Shaping a nanobody against an NmrA-like protein

A surface that mixes greasy side chains with charges and backbone groups poses a chemical problem: covering the greasy parts releases water favorably, but burying a polar group costs energy unless it finds a partner. Our target, a bacterial NmrA-like domain-containing protein, offers such a site, built from helix, strand and loop. Every structure and outcome here comes from computer prediction, with nothing measured in an assay.

The target: MPYTIVRSTQFFEFLGGIADSSAIGNVIRISPGLFQPIASDDVAAFVADAALAAPKNGIVEIAGPERGPFNEIVARYLKAAGDPREVVRDPDARYFGGKVDDRSLVPLGDARLGRIGFDEWFRRSREGA

The starting nanobody: QVQLQESGGGLVQPGGSLRLSCAASGFTLRDFIMGWFRQAPGKEREFVAASIELLGFTNYADSVKGRFTISTDNAKNTVYLQMNSLNSGDTAVYYCAADSLGFGLSLGYQDLAYWGQGTQVTVSS

The predicted pose of the binder on its target:
């Protein structure tokens, strides 16, 4: 299907920055709202496909393959990265000033899913280190 | 506080070149979509070029492809627009604009959150 506009969920690559911006000392407060991060490699592939297709009116939503609580995904990242900071589940924590609930950070309708989940993304990121 | 400051505009003859600079503060370029827009008198603001460092992605308006190049210098936190083969249709105020990728990607380039003050480019013989 030809696509004109690509809209994605947040990138896995931002997990470190998300943790840092949410930190007070060794404590990181993150909402448990649903989160569905996508690898930048998957976004680049979708954007390349859209650039090659004939333009049409329409929005293609894309997301990563794994949906889960935001606080748990950030905690998973910190553990894998060897970061000792504690992620505290905080239903009132905001993201760039916006309230986070189960509809805020995930596609609300049909979306095309990337192929790279957290484990594969993390493995790739360490190979570049 | 996110701030963008353009520089490098001026008067140039047709066929000439200019390089615009956009010094950014309050954020790291890698985490943002960066763009150049322009507005001629009496016309709507139009997209010129965009860069997304995280994706290795650049895009250009059809009217400037092959003549303009967007680039970044992360050490200086600065975005550039190299403009070659300028013609009278390129006369406009050029704006640097940015938005965070913290909400994911939205490829429309309208409604970017942060804008500079603009720099005038005038192409005349």
């Amino acid at each position: 299907m030809p696509y004109t506009i690509v809209r994605s969920t947040q990138f896995f690559e931002f997990l470190g920055g998300i943790a840092d911006s949410s930190a007070i000392g060794n404590v990181i407060r993150i909402s448990p709202g649903l989160f569905q991060p996508i690898a930048s490699d998957d976004v680049a592939a979708f954007v390349a496909d859209a650039a090659l297709a004939a333009p049409k009116n329409g929005i293609v939503e894309i997301a990563g393959p794994e949906r889960g609580p935001f606080n748990e995904i950030v905690a998973r990242y910190l553990k894998a990265a060897g970061d000792p900071r504690e992620v505290v589940r905080d239903p009132d924590a905001r993201y760039f000033g916006g309230k986070v609930d189960d509809r805020s950070l995930v596609p609300l309708g049909d979306a095309r899913l990337g192929r790279i989940g957290f484990d594969e993304w993390f493995r790739r990121s360490r190979e570049g280190a | 506080q996110v701030q963008l400051q353009e520089s490098g505009g001026g008067l140039v003859q047709p066929g000439g070149s200019l390089r615009l600079s956009c010094a950014a503060s309050g954020f790291t370029l890698r985490d943002f979509i960066m763009g150049w827009f322009r507005q001629a008198p009496g016309k709507e603001r139009e997209f010129v070029a965009a860069s997304i460092e995280l994706l290795g992605f650049t895009n250009y308006a059809d009217s400037v492809k092959g003549r303009f190049t967007i680039s970044t210098d992360n050490a200086k936190n600065t975005v550039y627009l190299q403009m070659n083969s300028l013609n009278s249709g390129d006369t406009a105020v050029y704006y640097c604009a940015a938005d965070s990728l913290g909400f994911g990607l939205s490829l429309g380039y309208q409604d970017l959150a942060y804008w500079g003050q603009g720099t005038q480019v005038t192409v005349s013989s």

Residues are numbered sequentially along each chain, with no antibody scheme. Every change is made in the binder, on the running best, which begins as this starting design. It has no reliably predicted position on the target.

1. L54->E is predicted to reduce affinity compared with the running best. The change puts a negative charge in place of a nonpolar side chain in CDR2. Neither version docks convincingly, so contacts cannot explain the drop.

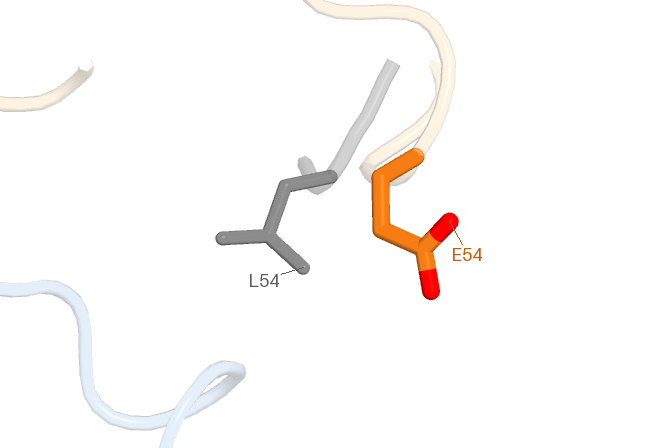
L54->E, with the old binder laid onto the new pose and no target residue near enough to draw; close-ups show old side chains gray, new ones orange and target residues blue. Dashes in these pictures mark polar contacts in a single prediction; some don't hold up in repeat predictions, and the text doesn't count them.

2. With L54->S + L55->E in place, the binder underperforms the running best in the prediction. Neighboring CDR2 leucines both turn polar. Losing greasy surface may hurt, but with the pose still uncertain that is a guess.

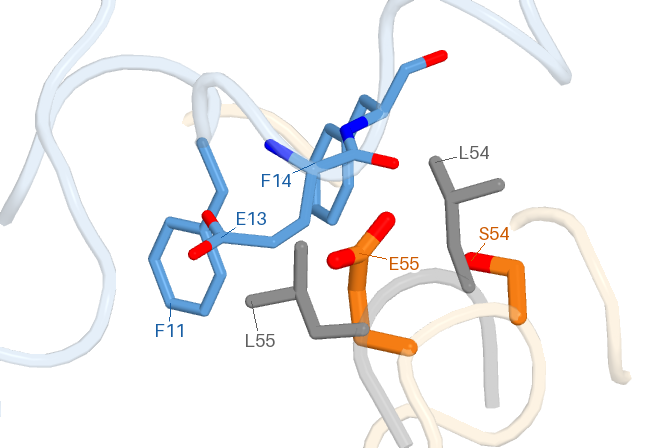
L54->S + L55->E near the target's F11, E13 and F14, with the old binder laid onto the new pose.

3. After F57->T + L107->V, the binder is expected to lose affinity relative to the running best. Both side chains shrink, one in CDR2 and one in CDR3. There is still no dependable pose to interpret, and the starting design stays.

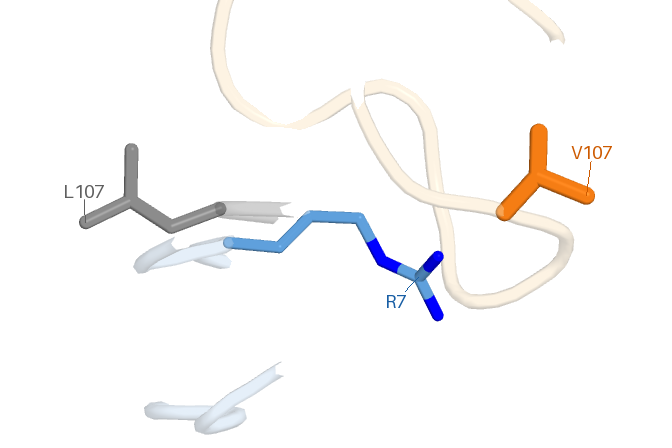
L107->V near the target's R7, with the old binder laid onto the new pose.

4. S106->D makes the binder more potent in predicted binding. A credible pose appears, with D106 in CDR3 forming a salt bridge to the target's strand residue R7. Serine cannot balance arginine's charge, and the new carboxylate probably helps fix the loop against that strand. This mutant becomes the running best.

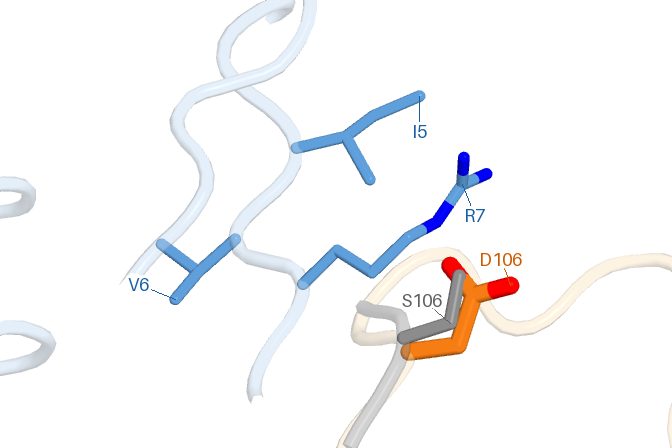
S106->D beside the target's I5, V6 and R7.

5. D31->N + L54->F + D106->R is predicted to lower affinity, and the pose becomes unreliable. In the running best, D31 rests on the target's F14, while L54 lies against F11, E13, F14 and S40. Replacing the acidic partner of R7 with another arginine is a likely problem, though a bulkier ring at 54 could also contribute.

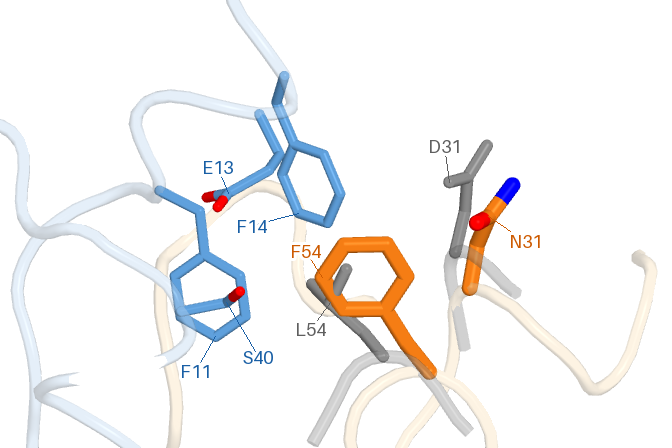
L54->F and D31->N with the target's F11, E13, F14 and S40.

6. With D31->N alone, the modelled binder roughly matches the running best. This CDR1 residue touches the target's F14 as either acid or amide, so its charge seems unimportant. That points to the other changes as the cause of the previous loss. D31 stays.

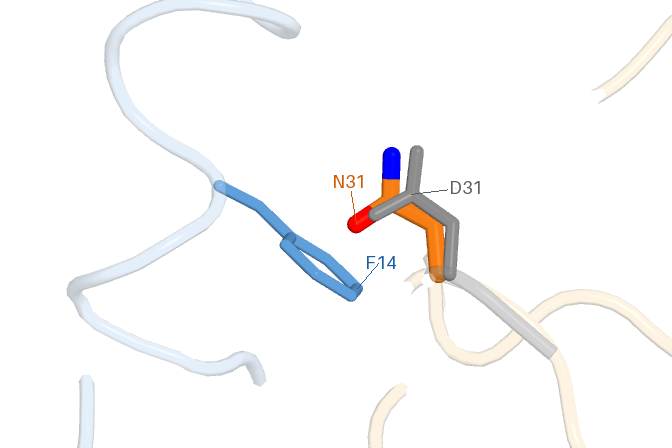
D31->N next to the target's F14.

7. After L55->S + G104->H, the binder shows a large predicted loss in affinity and no longer docks reliably. L55 covers the target's F11, S40 and V43, a job for which serine is small and polar. G104 only grazes target residues S8 through F11, but may have little room for a side chain. Either change could be responsible.

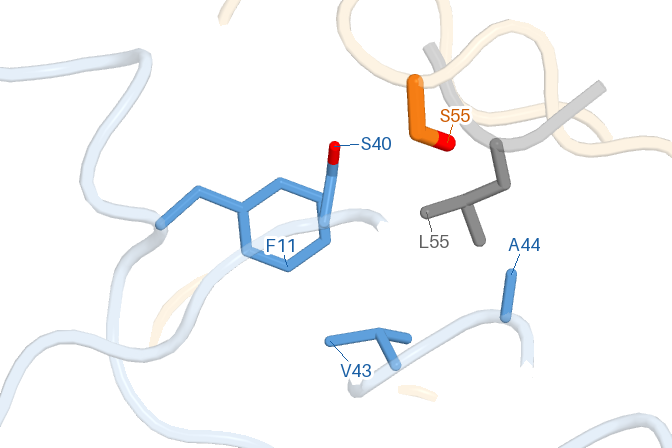
L55->S with the target's F11, S40, V43 and A44.

8. L105->M renders the binder far less potent in the prediction, with no trustworthy pose. In CDR3, L105 hydrogen-bonds through its backbone to the target's S8 and leans on F11. Methionine is also nonpolar and has the same backbone, so these contacts do not readily explain so large a drop.

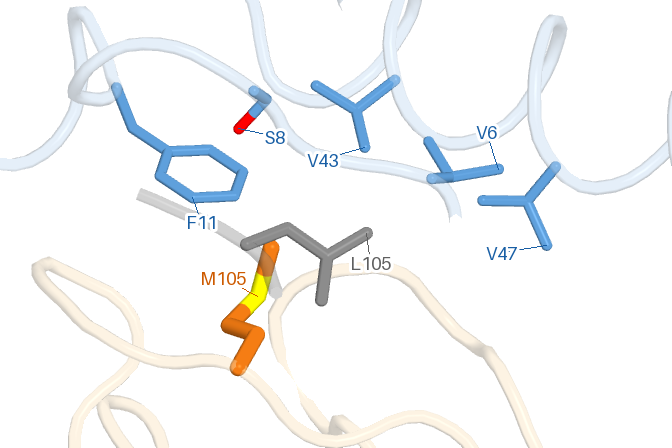
L105->M laid onto the earlier pose, among the target's V6, S8, F11, V43 and V47.

9. L55->F + D106->E + L107->I is predicted to reduce affinity sharply, leaving the pose uncertain. Each change keeps the chemical class but alters shape. L55 sits on the target's F11 and V43, D106 pairs with R7, and L107 bonds backbone to backbone with V6 while touching V47. Geometry appears to matter, though we cannot tell where.

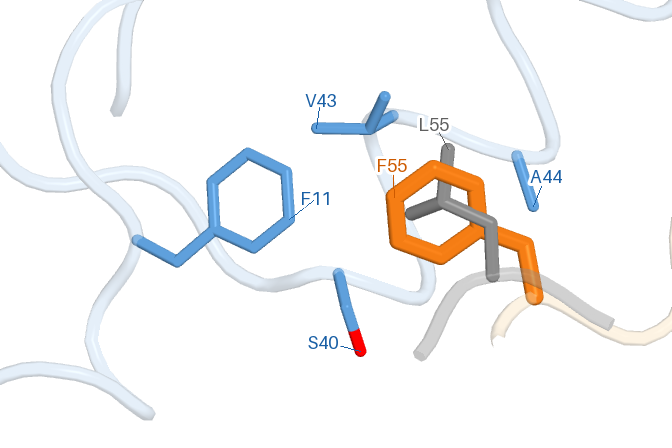
L55->F with the target's F11, S40, V43 and A44.

10. With L107->Y in place, the binder falls far below the running best in predicted affinity. No reliable pose remains. Tyrosine's larger, hydroxyl-tipped ring may fit poorly where leucine meets the target's V47, disturbing the backbone hydrogen bond to V6 as well.

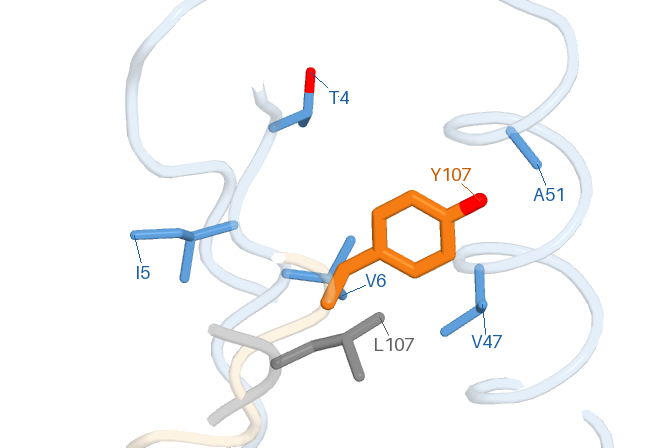
L107->Y near the target's T4, I5, V6, V47 and A51.

11. After G102->I, the binder shows a large computed gain in affinity. This CDR3 position keeps its backbone hydrogen bond to the target's Y95 and now also nestles against F14 and F96. Isoleucine probably buries aromatic surface that glycine leaves uncovered, and may stiffen the loop. The binder's L55 also picks up the target's A44. This is the new running best.

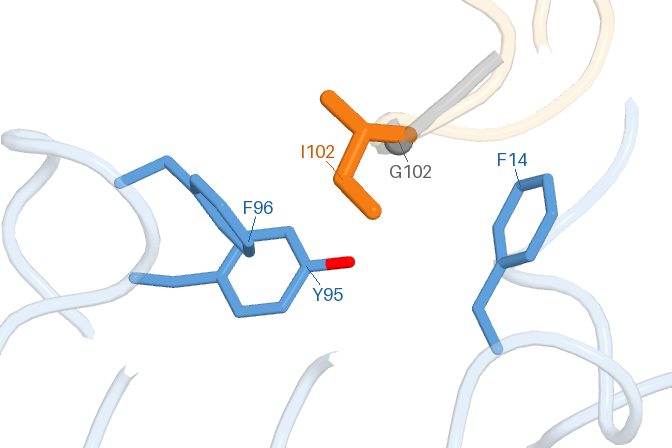
G102->I with the target's F14, Y95 and F96.

12. L55->I + G108->D makes the binder more potent in modelled binding. I55 keeps leucine's contacts with the target's F11, S40, V43 and A44 and extends to V47. In CDR3, D108 rests against the target's I5, which glycine only brushes, and L105 shifts its packing from V6 toward F11. Fuller coverage may explain the gain, but the credit cannot be divided. Both changes carry forward.

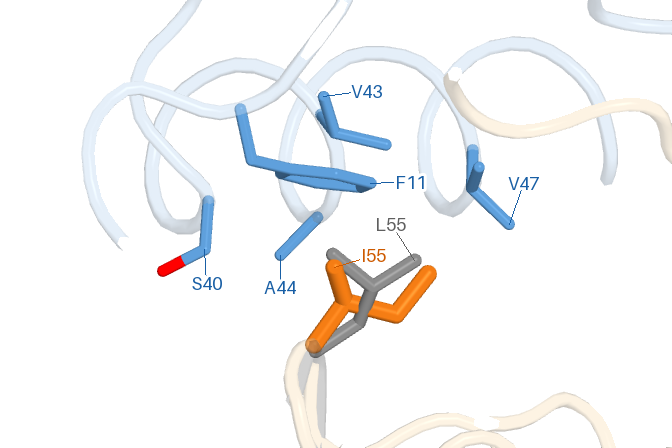
L55->I with the target's F11, S40, V43, A44 and V47.

13. I52->V + E53->L + D111->S is predicted to enhance affinity. None of these positions, 52 and 53 in CDR2 or 111 in CDR3, holds a lasting target contact before or after, so contacts do not explain the result. Altered loop shape or the removal of negative charge might. All three changes join the running best.

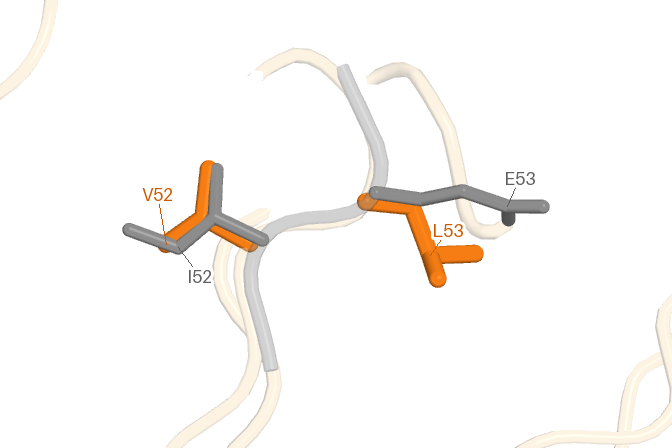
I52->V and E53->L, with no target residue near enough to draw.

14. With R30->F + L54->H + L107->R in place, the binder is expected to underperform the running best by a wide margin, and its pose turns unreliable. R30 in CDR1 only skims the target's E13 and F14. The leucines seem likelier causes: histidine brings polarity to the contact with F11 and F14, and arginine brings charge toward nonpolar V47.

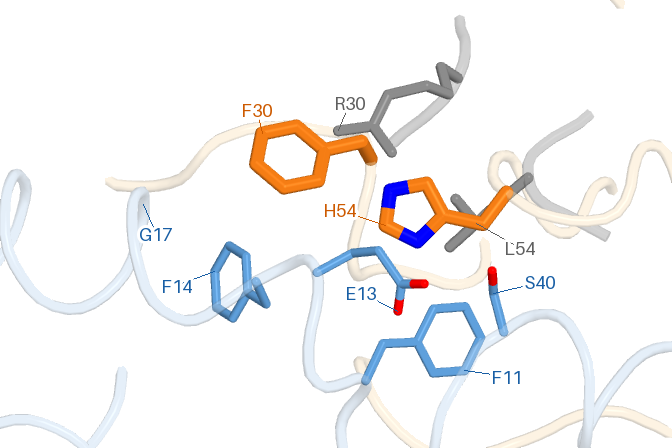
L54->H and R30->F with the target's F11, E13, F14, G17 and S40.

15. After I55->R + I102->F + L107->S, predicted affinity falls steeply and no convincing pose survives. Arginine replaces the isoleucine covering the target's F11, V43, A44 and V47, while serine offers V47 little nonpolar surface. Phenylalanine at 102 stays greasy but may crowd F14 and F96. Any of these could do the damage.

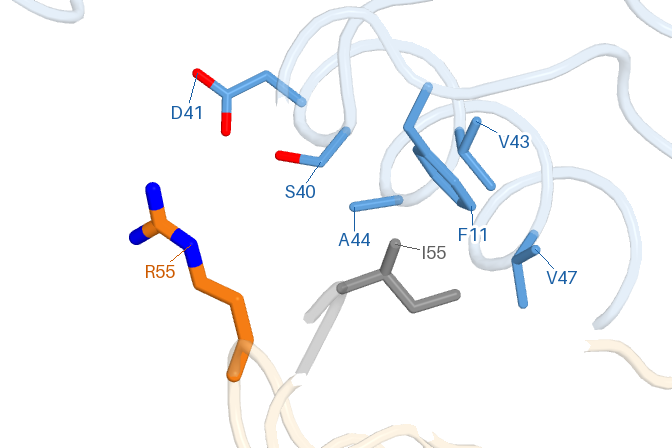
I55->R laid onto the earlier pose, among the target's F11, S40, D41, V43, A44 and V47.

16. I55->E + I102->N + L105->F renders the binder much less potent in the prediction, without dependable docking. Both isoleucines lie on largely nonpolar target surface, where an acid or amide would probably shed water with little in return. The ring at 105 also replaces leucine's fit against the target's F11 and V43, with an effect we cannot separate.

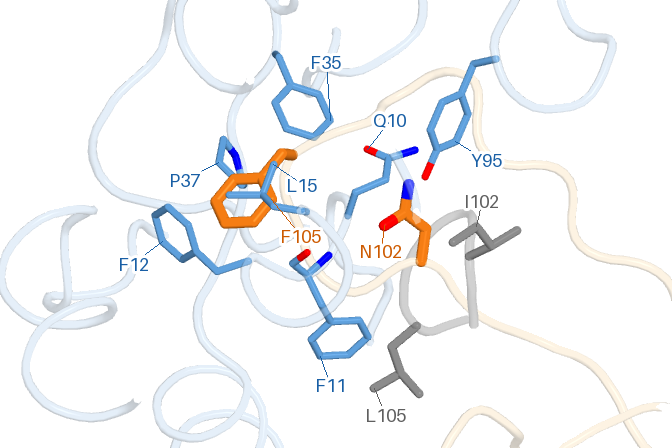
L105->F and I102->N laid onto the earlier pose, near the target's Q10, F11, F12, L15, F35, P37 and Y95.

17. F57->L + L105->Y + L107->Y is predicted to reduce affinity, although the pose holds. L57 still touches the target's V47. Y105 keeps the backbone bonding to S8 and the contacts with F11 and V43, adding V6 and V47. However, Y107 loses both the V6 hydrogen bond and the V47 contact, and I55 also loses V47. A ring can apparently fit at 105, perhaps at its neighbors' expense.

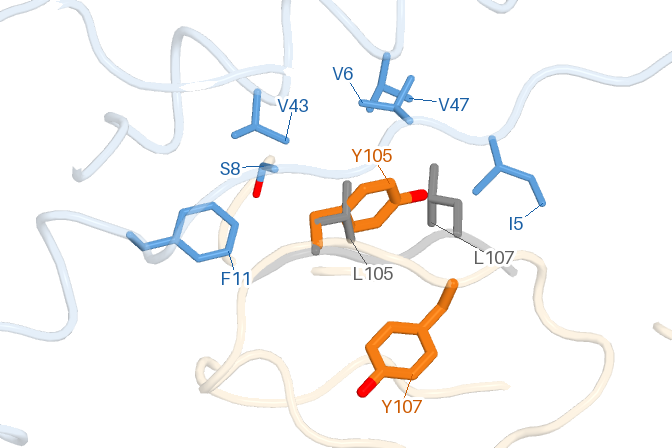
L105->Y and L107->Y with the target's I5, V6, S8, F11, V43 and V47.

The best design overall is mutant 13, carrying I52->V + E53->L + L55->I + G102->I + S106->D + G108->D + D111->S. It is predicted to bind far better than the start, with a confidently modelled interface.

Its sequence: QVQLQESGGGLVQPGGSLRLSCAASGFTLRDFIMGWFRQAPGKEREFVAASVLLIGFTNYADSVKGRFTISTDNAKNTVYLQMNSLNSGDTAVYYCAADSLIFGLDLDYQSLAYWGQGTQVTVSS

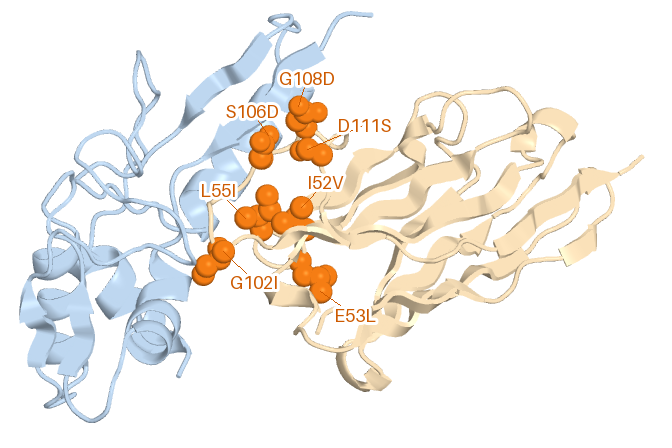
The final complex, with the target pale blue, the binder pale orange and side chains that differ from the start as orange spheres.

The predictions favor a CDR3 that runs along the target's strand, with the backbones of L105 and L107 hydrogen-bonded to S8 and V6. Leucine is the best side chain tried at both positions, covering F11 and V43 from 105 and V47 from 107. Between them, aspartate at 106 answers the charge of R7, and just beyond, D108 rests on I5.

The rest of the interface is mostly nonpolar. Isoleucine at binder position 102, the clearest single improvement, meets the target's F14 and F96, flanked by L101 on F11 and F14 and by F103 on Y95 and F96. From CDR2, L54 covers F11 and F14, I55 spans F11 and the helix from S40 to V47, and F57 adds to the cover on V47. Position 31 accepts acid or amide.

The predictions disfavor methionine at 105 and tyrosine at 107, each tested alone. With less certainty, since most came in combinations, they also argue against polar or charged side chains at 54, 55, 102 and 107, phenylalanine at 54, 55 or 102, and arginine or glutamate at 106. What they favor is well-fitted aliphatic side chains on the greasy surface, intact backbone pairing, and a short acid facing R7.